# A nanobody against the helical surface of a phage connector protein

The surface that this nanobody covers on the phage gp6-like head-tail connector protein is built from helices. Like many exposed helical surfaces, it sets charged and small polar side chains among nonpolar ones. Every structure and every change in binding described here is a computer prediction, not an experimental observation.

Target sequence: MATTADQVLSDIKSYLHITWQDENTDKNLTGFINRGMARLQKTAGASLDFTVEDLPRELLFDYVRYANSQALEMFEKNFESELVSLHIEYQANSVDNSGGETTP

Starting nanobody sequence: EVQLVESGGGVVQPGGSLRLSCAASGFTISDYVMYWYRQAAGIERELIAAIATDGTTFRVDSVKGRFTISRDNSENTMYLQMNSLRAEDTGLYYCARNRGPTAPFFASRDLIWGQGTLVTVSS

Co-folded model of the target and the binder:
Amino acid sequence: MATTADQVLSDIKSYLHITWQDENTDKNLTGFINRGMARLQKTAGASLDFTVEDLPRELLFDYVRYANSQALEMFEKNFESELVSLHIEYQANSVDNSGGETTP
Amino acid sequence: EVQLVESGGGVVQPGGSLRLSCAASGFTISDYVMYWYRQAAGIERELIAAIATDGTTFRVDSVKGRFTISRDNSENTMYLQMNSLRAEDTGLYYCARNRGPTAPFFASRDLIWGQGTLVTVSS
Repeated sequence: MATTADQVLSDIKSYLHITWQDENTDKNLTGFINRGMARLQKTAGASLDFTVEDLPRELLFDYVRYANSQALEMFEKNFESELVSLHIEYQANSVDNSGGETTP
Repeated sequence: EVQLVESGGGVVQPGGSLRLSCAASGFTISDYVMYWYRQAAGIERELIAAIATDGTTFRVDSVKGRFTISRDNSENTMYLQMNSLRAEDTGLYYCARNRGPTAPFFASRDLIWGQGTLVTVSS
């Protein structure tokens, strides 16, 4: 099930505190959303569901926040641990779907 | 020139242990996210563990409790301690580096790879 930008656009606008309607804003955010979904799925090595309240959605929302602020290069640095966790967690789901046990 | 050289592979019985090393040259190992992958015959390479620049470690569920990733920054070397080895752990083990500091993770084609060290777990 592939998430579309339309499914998350309204929630992302709320996250960014965008309360006005503007076609150019919506087109720009849609572009960032599509790029963010593609990049995060490449990181995971699998399709992701961005409508579920989980790590993929959290990362997408922050990807768009950073892209919208012309600071996208800092996203990769500031979310390094989350991106590694995304890769490991969802790579296992696409190849070996073993249940995780948290260990120190 | 950036190089990664794996060592420490070998033949071991089920339940045994091995410690793999990944010696890095041409860069400082702690500046990059570093990974261990493995490849069994007929299967694509799979990620098994990672260590972030701040030292935080990650492992896939299938190796939690059995494998430990670590690094020694003074020797510029990453390690994989493998305990309680099973037949399904047999494969070629690669260390890998993220391509750049601002690209924390990509598919395997975007990583810089070592040549691999063979681990065989057989009775």

Residues are numbered sequentially along each chain, without an antibody numbering scheme, and belong to the binder unless identified as the target's. Each variant is made from, and compared with, the baseline, meaning the best design so far. The starting design has no reliably modelled position on the target.

## CDR3 position 104 and the CDR2 region

With Pro104→Arg introduced in CDR3, the predicted affinity of the binder for the target holds roughly steady. The edit trades a rigid ring for a long, positively charged side chain, but neither version settles convincingly on the target, so there are no contacts to compare. The starting design remains the baseline.

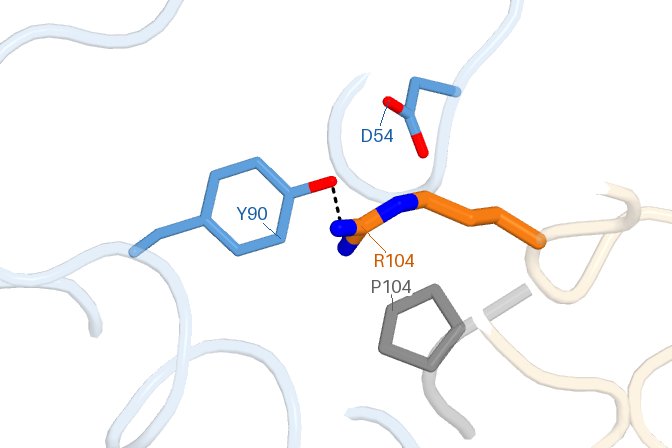
Pro104→Arg is shown with the old binder laid onto the new pose, the old side chain in gray, the new one in orange, and target Asp54 and Tyr90 in blue. The close-ups each come from a single predicted structure, whose polar contacts are dashed; the text counts only contacts that most of the models share.

Together, Ala52→Arg and Thr53→Gln in CDR2 weaken predicted binding. Both edits lengthen a short side chain, and one adds a charge. The binder's placement stays uncertain, so the loss cannot be traced to a contact or to either edit alone. Neither is kept.

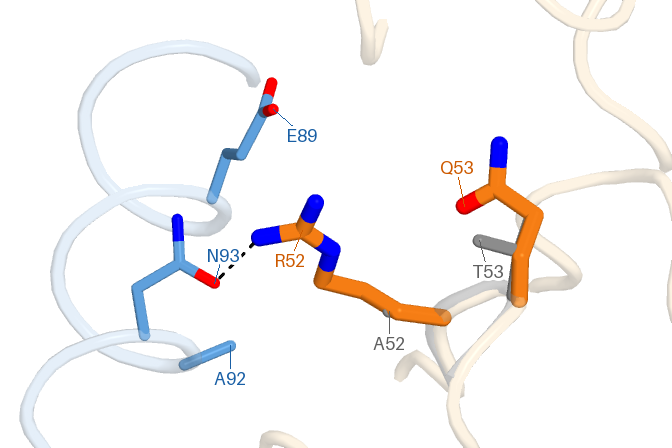
Ala52→Arg and Thr53→Gln appear with target Glu89, Ala92 and Asn93, the old binder overlaid on the new pose.

If the binder acquires Ala50→Met, also in CDR2, the complex is expected to be less stable. Methionine needs more room than alanine, but without a dependable arrangement of the two proteins the cause remains open. Ala50 stays.

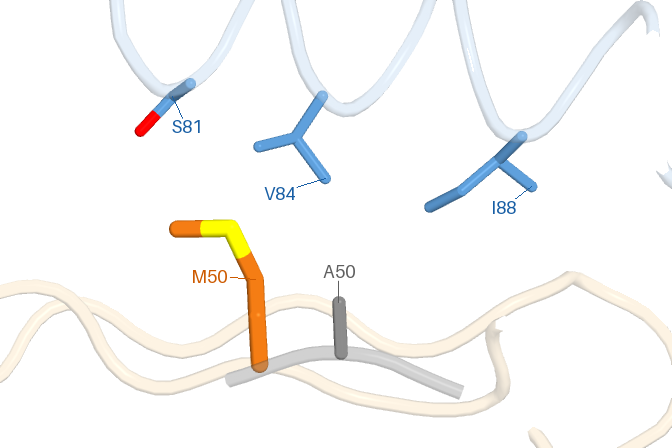
Ala50→Met is drawn with target Ser81, Val84 and Ile88.

With Phe58→His and Arg59→Tyr introduced in CDR2, predicted affinity rises sharply, and the binder now takes up a well-defined position. His58 forms a hydrogen bond to target Ser81 and lies against target Ser81, Val84 and Ile88, while Tyr59 only grazes that isoleucine.

Histidine keeps a flat ring but adds hydrogen-bonding nitrogens, which plausibly suits a patch where serine adjoins nonpolar residues. Removing the charge at position 59 may matter too, so the gain belongs to the pair. Both edits enter the baseline.

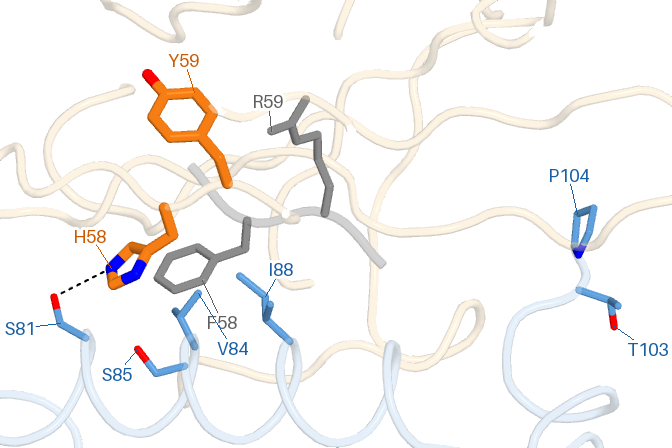
Phe58→His and Arg59→Tyr are shown with target residues including Ser81, Val84, Ser85 and Ile88.

## CDR3 and the surface around target Arg39 and Lys42

Phe106→Tyr in CDR3 weakens modelled binding. Phe106 rests on target Thr43, Val84 and His87, whereas the tyrosine meets target Lys42 in a shifted complex. Pro104 loses its backbone hydrogen bond to target Arg39 and its contact with target Glu80, and Phe105 also parts from that arginine. The added hydroxyl seems poorly suited to the ring's site, and the edit is dropped.

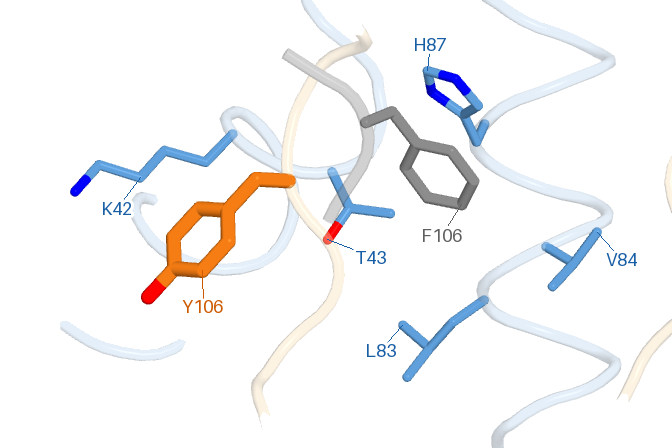
Phe106→Tyr is drawn among target Lys42, Thr43, Leu83, Val84 and His87.

Should the binder acquire Arg109→Asp in CDR3, the complex is predicted to be less stable. Arg109 lies near target Lys42, another positive residue, so reversing its charge might seem helpful. Yet Asp109 finds no lasting partner, and Pro104 loses its backbone hydrogen bond to target Arg39 and its packing against target Glu80 and Leu83. The cost may come from disturbing the loop. Arg109 is retained.

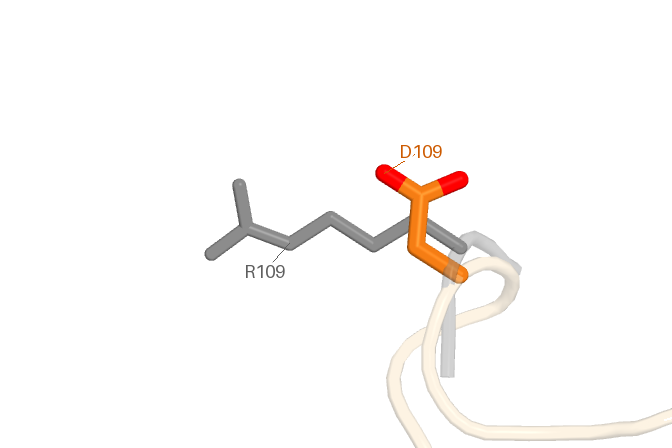
Arg109→Asp is shown with no target residue close enough to be drawn.

With Phe105→Tyr and Asp110→Ile introduced in CDR3, computed affinity falls steeply. In the baseline, Phe105 lies against target Arg39 and Lys42, and Asp110 forms a salt bridge with the same lysine. The variant can no longer be placed reliably. Losing the charge pair is a possible cause, but this comparison cannot separate the edits, and both are discarded.

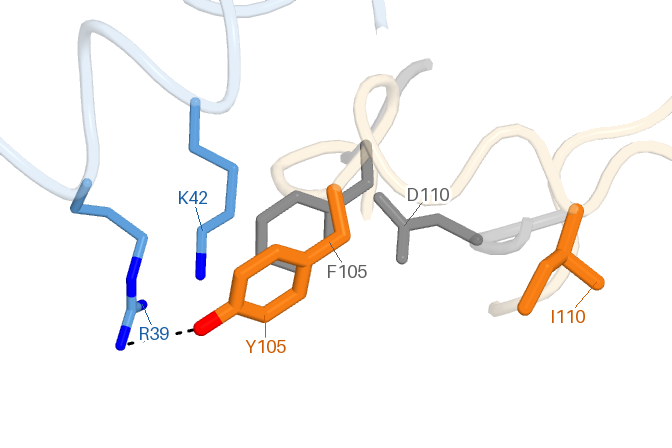
Phe105→Tyr and Asp110→Ile appear with target Arg39 and Lys42.

Pro104→Leu strengthens predicted binding. Proline contacts target Glu80, Leu83 and Val84, with a backbone hydrogen bond to target Arg39. Leucine keeps the glutamate contact, and its backbone bonds to target Thr43 instead. Elsewhere, Phe106 loses touch with target Val84, and the salt bridge between Asp110 and target Lys42 disappears.

These contacts alone do not explain the gain. Replacing proline frees the backbone and restores an amide hydrogen, which may let the loop sit more comfortably. Leu104 joins the baseline.

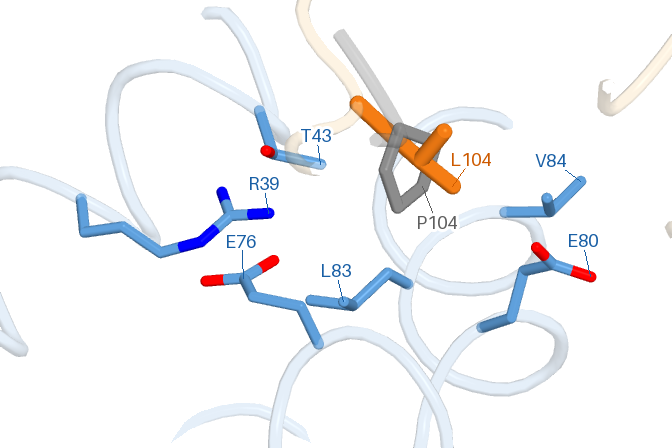
Pro104→Leu is shown among target Arg39, Thr43, Glu76, Glu80, Leu83 and Val84.

Assuming the binder acquires Phe105→Glu, the modelled complex is less stable. Glutamate replaces the ring's packing against target Arg39 and Lys42 with a salt bridge to the lysine. The Leu104 backbone switches from target Thr43 to target Arg39, while Leu104 gains contact with target Leu83 and Phe106 with target Val84. A broad ring against these long side chains is apparently worth more than a charge pair, which must compete with water. Phe105 stays.

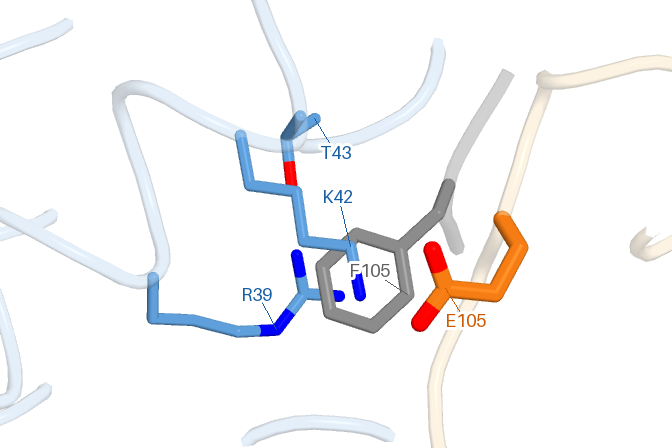
Phe105→Glu is drawn with target Arg39, Lys42 and Thr43.

With Phe106→Tyr introduced on the baseline that now carries Leu104, predicted affinity drops sharply. Both rings lie against target Thr43 and His87, so the contacts offer no explanation. One possibility is that the hydroxyl gives up water without finding a partner in return. The edit is not kept.

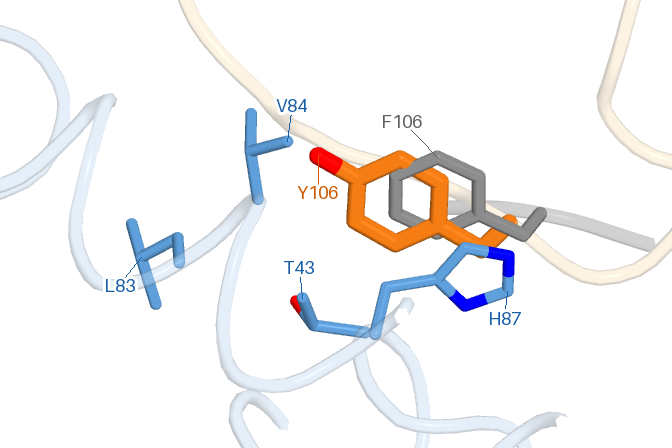
Phe106→Tyr appears with target Thr43, Leu83, Val84 and His87.

Phe106→Asn greatly weakens computed binding. The small amide gives up the ring's contacts with target Thr43 and His87 and merely brushes target Lys42. The binder shifts, bringing Val33, Val60 and Leu104 against target Val84, Ile88 and Leu83, respectively, while Phe105 leaves target Lys42. These new contacts seem a poor substitute for a well-seated phenyl ring, and the baseline stands.

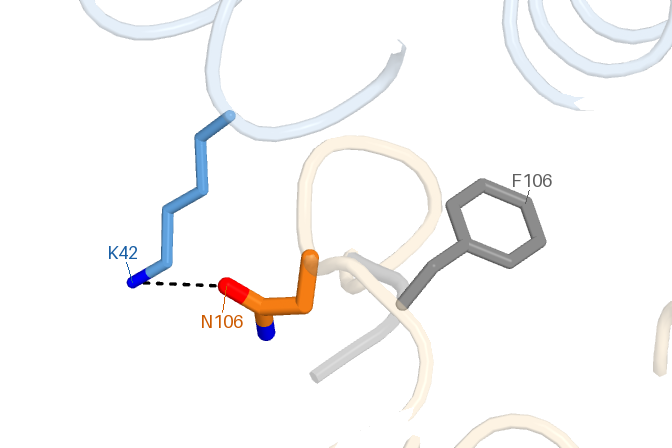
Phe106→Asn is shown with target Lys42, the old binder superimposed on the new pose.

If the binder takes on both Phe105→Glu and Arg109→Asp, the complex is expected to be less stable. Glu105 again exchanges aromatic packing for a salt bridge to target Lys42, and position 109 has no persistent contact before or after. The Leu104 backbone bonds to target Arg39 and Glu76 in place of target Thr43, and Phe106 gains target Val84. Adding negative charge near this basic patch again appears unhelpful, and neither edit is carried forward.

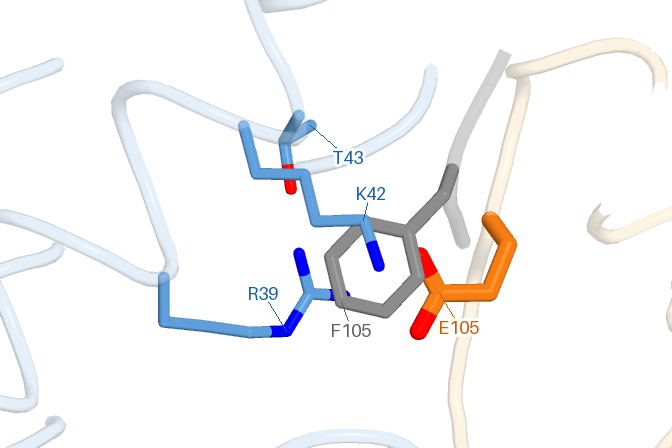
The Phe105→Glu edit is shown with target Arg39, Lys42 and Thr43.

## CDR1 and CDR2 at target Glu80

With Val33→Leu introduced in CDR1, modelled affinity falls a long way. Valine touches target Glu80, and leucine keeps that contact while also reaching target Val84. Ala52 closes on the glutamate as well. In CDR3, however, Phe105 loses target Arg39, and the Leu104 backbone trades target Thr43 for target Arg39 and Glu76. The longer side chain may gain its contact at the expense of the neighboring loop's fit. Val33 remains.

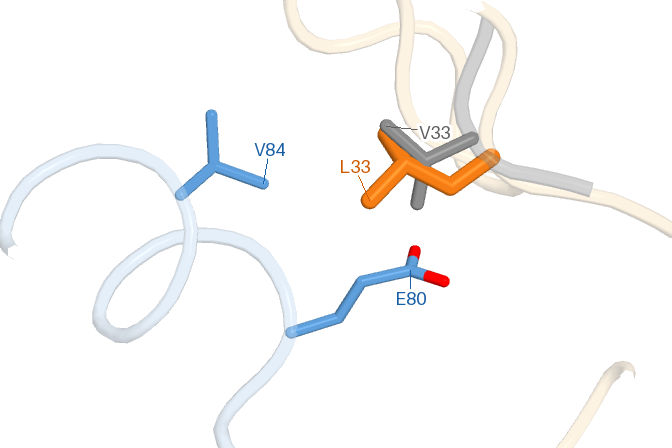
Val33→Leu is drawn with target Glu80 and Val84.

Ala52→Val in CDR2 strengthens predicted binding. Alanine scarcely reaches target Glu80 and Ser81, whereas valine sits against the glutamate, whose methylene groups offer some nonpolar surface despite its charge. Framework Val60 also gains contact with target Ile88, and Phe106 with target Val84. The modest extra bulk probably fills a gap without displacing its neighbors. Val52 becomes part of the baseline.

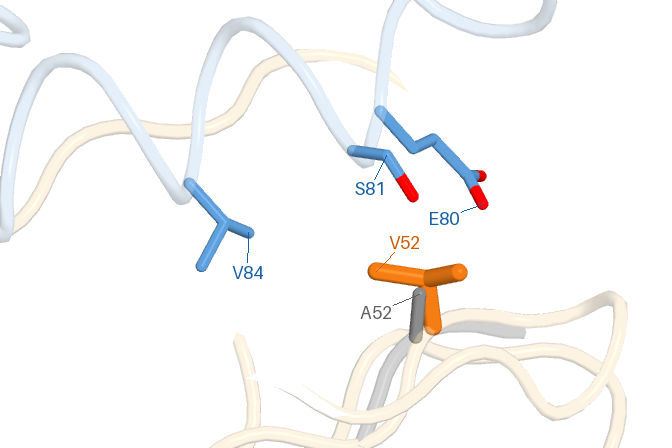
Ala52→Val appears with target Glu80, Ser81 and Val84.

## CDR3 residues 103 to 106

Should the binder acquire Leu104→Glu, the computed complex is less stable. In this baseline, leucine lies against target Glu80 and Leu83, with its backbone bonded to target Thr43. Glutamate keeps that bond, adds one from its backbone to target Arg39 and leans on the arginine instead, while Thr102 meets target Glu76. The new carboxylate also lies near that acidic residue, and repulsion together with the lost leucine contacts may outweigh the additions. Leu104 stays.

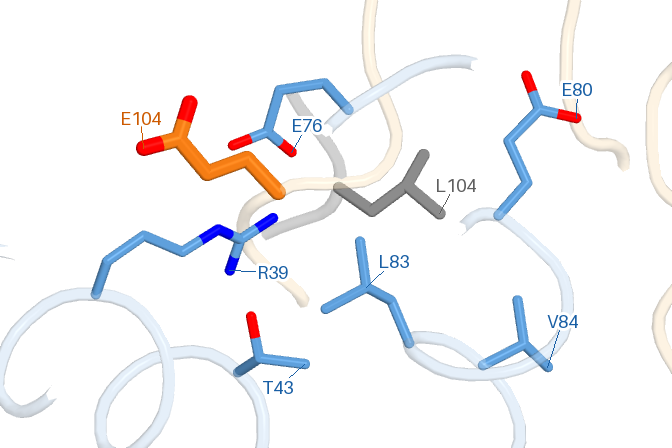
Leu104→Glu is shown among target Arg39, Thr43, Glu76, Glu80, Leu83 and Val84.

With Phe105→Tyr introduced alone, predicted affinity is about the same. Either ring lies against target Arg39 and Lys42, suggesting that the aromatic face matters here and the hydroxyl is tolerated. This casts suspicion on Asp110→Ile in the earlier pair, although the baseline has since changed. Phe105 is retained.

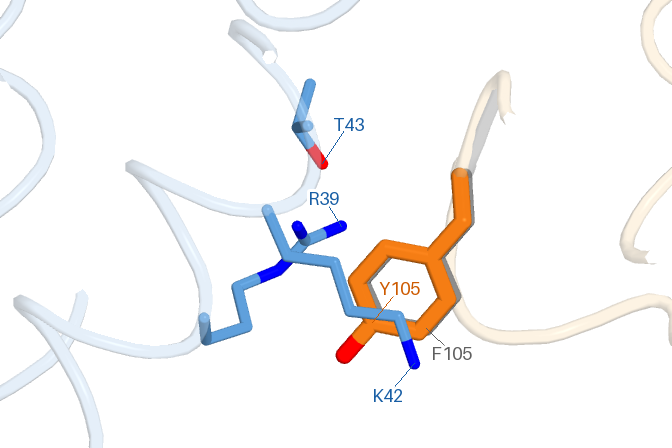
Phe105→Tyr is drawn with target Arg39, Lys42 and Thr43.

Leu104→Ile leaves modelled binding essentially unchanged. Isoleucine preserves the contact with target Leu83 and the backbone hydrogen bond to target Thr43. It loses target Glu80 but adds a backbone bond to target Arg39, and Phe106 gains target Leu83. The two aliphatic isomers seem to serve about equally, and the baseline keeps leucine.

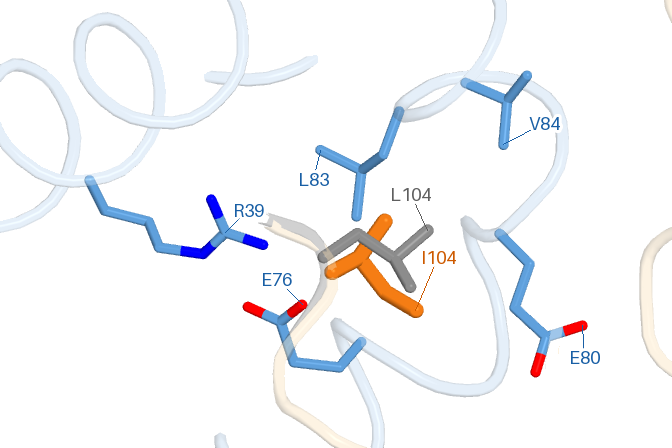
Leu104→Ile appears with target Arg39, Glu76, Glu80, Leu83 and Val84.

Assuming the binder acquires Phe106→Trp, the complex is predicted to be less stable. Tryptophan retains target Thr43, Val84 and His87 and reaches target Leu83 too. However, framework Leu47 and Val60 lose their respective contacts with target His87 and Ile88, and the Leu104 backbone moves from target Thr43 to target Arg39 and Glu76. The larger ring may fit only by unsettling the rest of the interface, and it is not adopted.

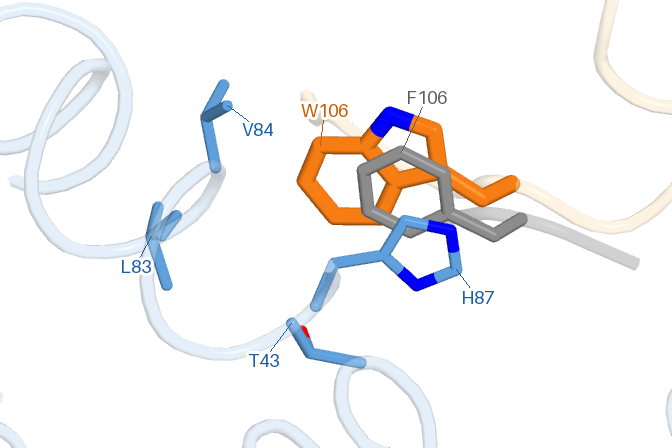
Phe106→Trp is shown with target Thr43, Leu83, Val84 and His87.

With Ala103→His introduced, computed affinity stays roughly level. Alanine only skims target Glu76, while histidine rests against it. The added contact brings no clear benefit, perhaps because it just repays the cost of displacing water from polar groups. Ala103 stays.

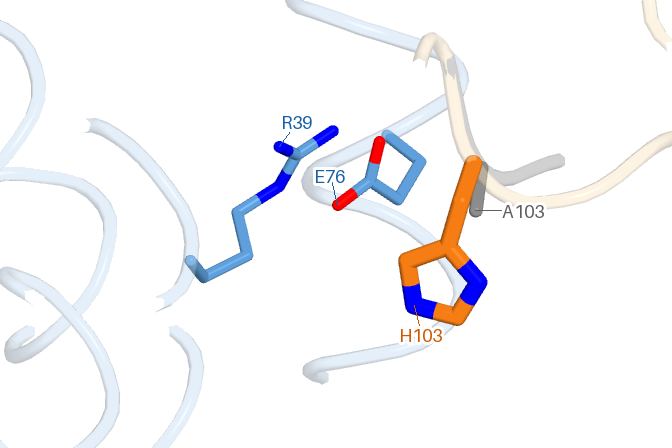
Ala103→His is drawn with target Arg39 and Glu76.

## The interface as a whole

The best design overall carries Ala52→Val, Phe58→His, Arg59→Tyr and Pro104→Leu. Its predicted binding is far stronger than that of the starting design, and its interface is modelled with confidence.

Final nanobody sequence: EVQLVESGGGVVQPGGSLRLSCAASGFTISDYVMYWYRQAAGIERELIAAIVTDGTTHYVDSVKGRFTISRDNSENTMYLQMNSLRAEDTGLYYCARNRGPTALFFASRDLIWGQGTLVTVSS

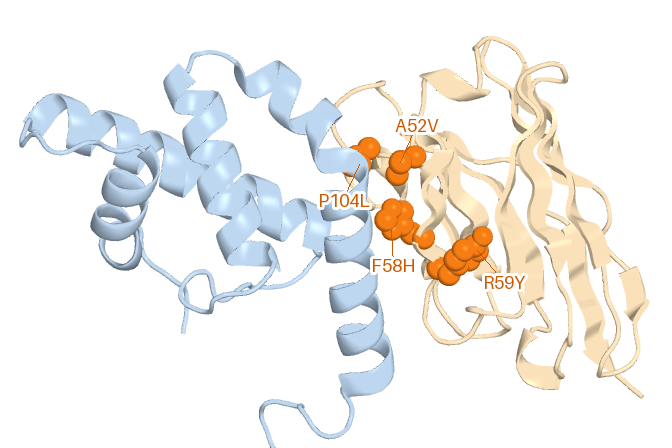
The whole final complex is shown with the target in pale blue, the binder in pale orange, and the side chains that differ from the start as orange spheres.

The predictions favor a binder that follows the target's helical surface from Glu80 to Gln91 with closely sized side chains. Val33, Val52 and Thr53 gather around target Glu80, with Thr53 supplying hydrogen bonds. Valine is preferred to leucine at position 33 and to alanine at position 52. His58 bonds to target Ser81 and Ser85 and lies against target Val84, though its benefit is established only together with Tyr59. The framework extends this surface: Leu47 contacts target His87 and Ile88 and makes a backbone hydrogen bond to target Gln91, while Val60 also meets target Ile88.

In CDR3, the predictions favor leucine or isoleucine at position 104, beside target Leu83 and with the backbone bonded to target Thr43. Position 105 is best served by phenylalanine or tyrosine against target Arg39 and Lys42. Position 106 is more selective: on target Thr43, Val84 and His87, phenylalanine outperforms tyrosine, asparagine and tryptophan.

The changes to avoid, by these predictions, are acidic residues at positions 104, 105 and 109, and extra bulk at positions 33, 50 and 106. An added salt bridge or local contact often accompanies weaker predicted binding on this target, so each side chain is best judged by how the whole interface settles around it.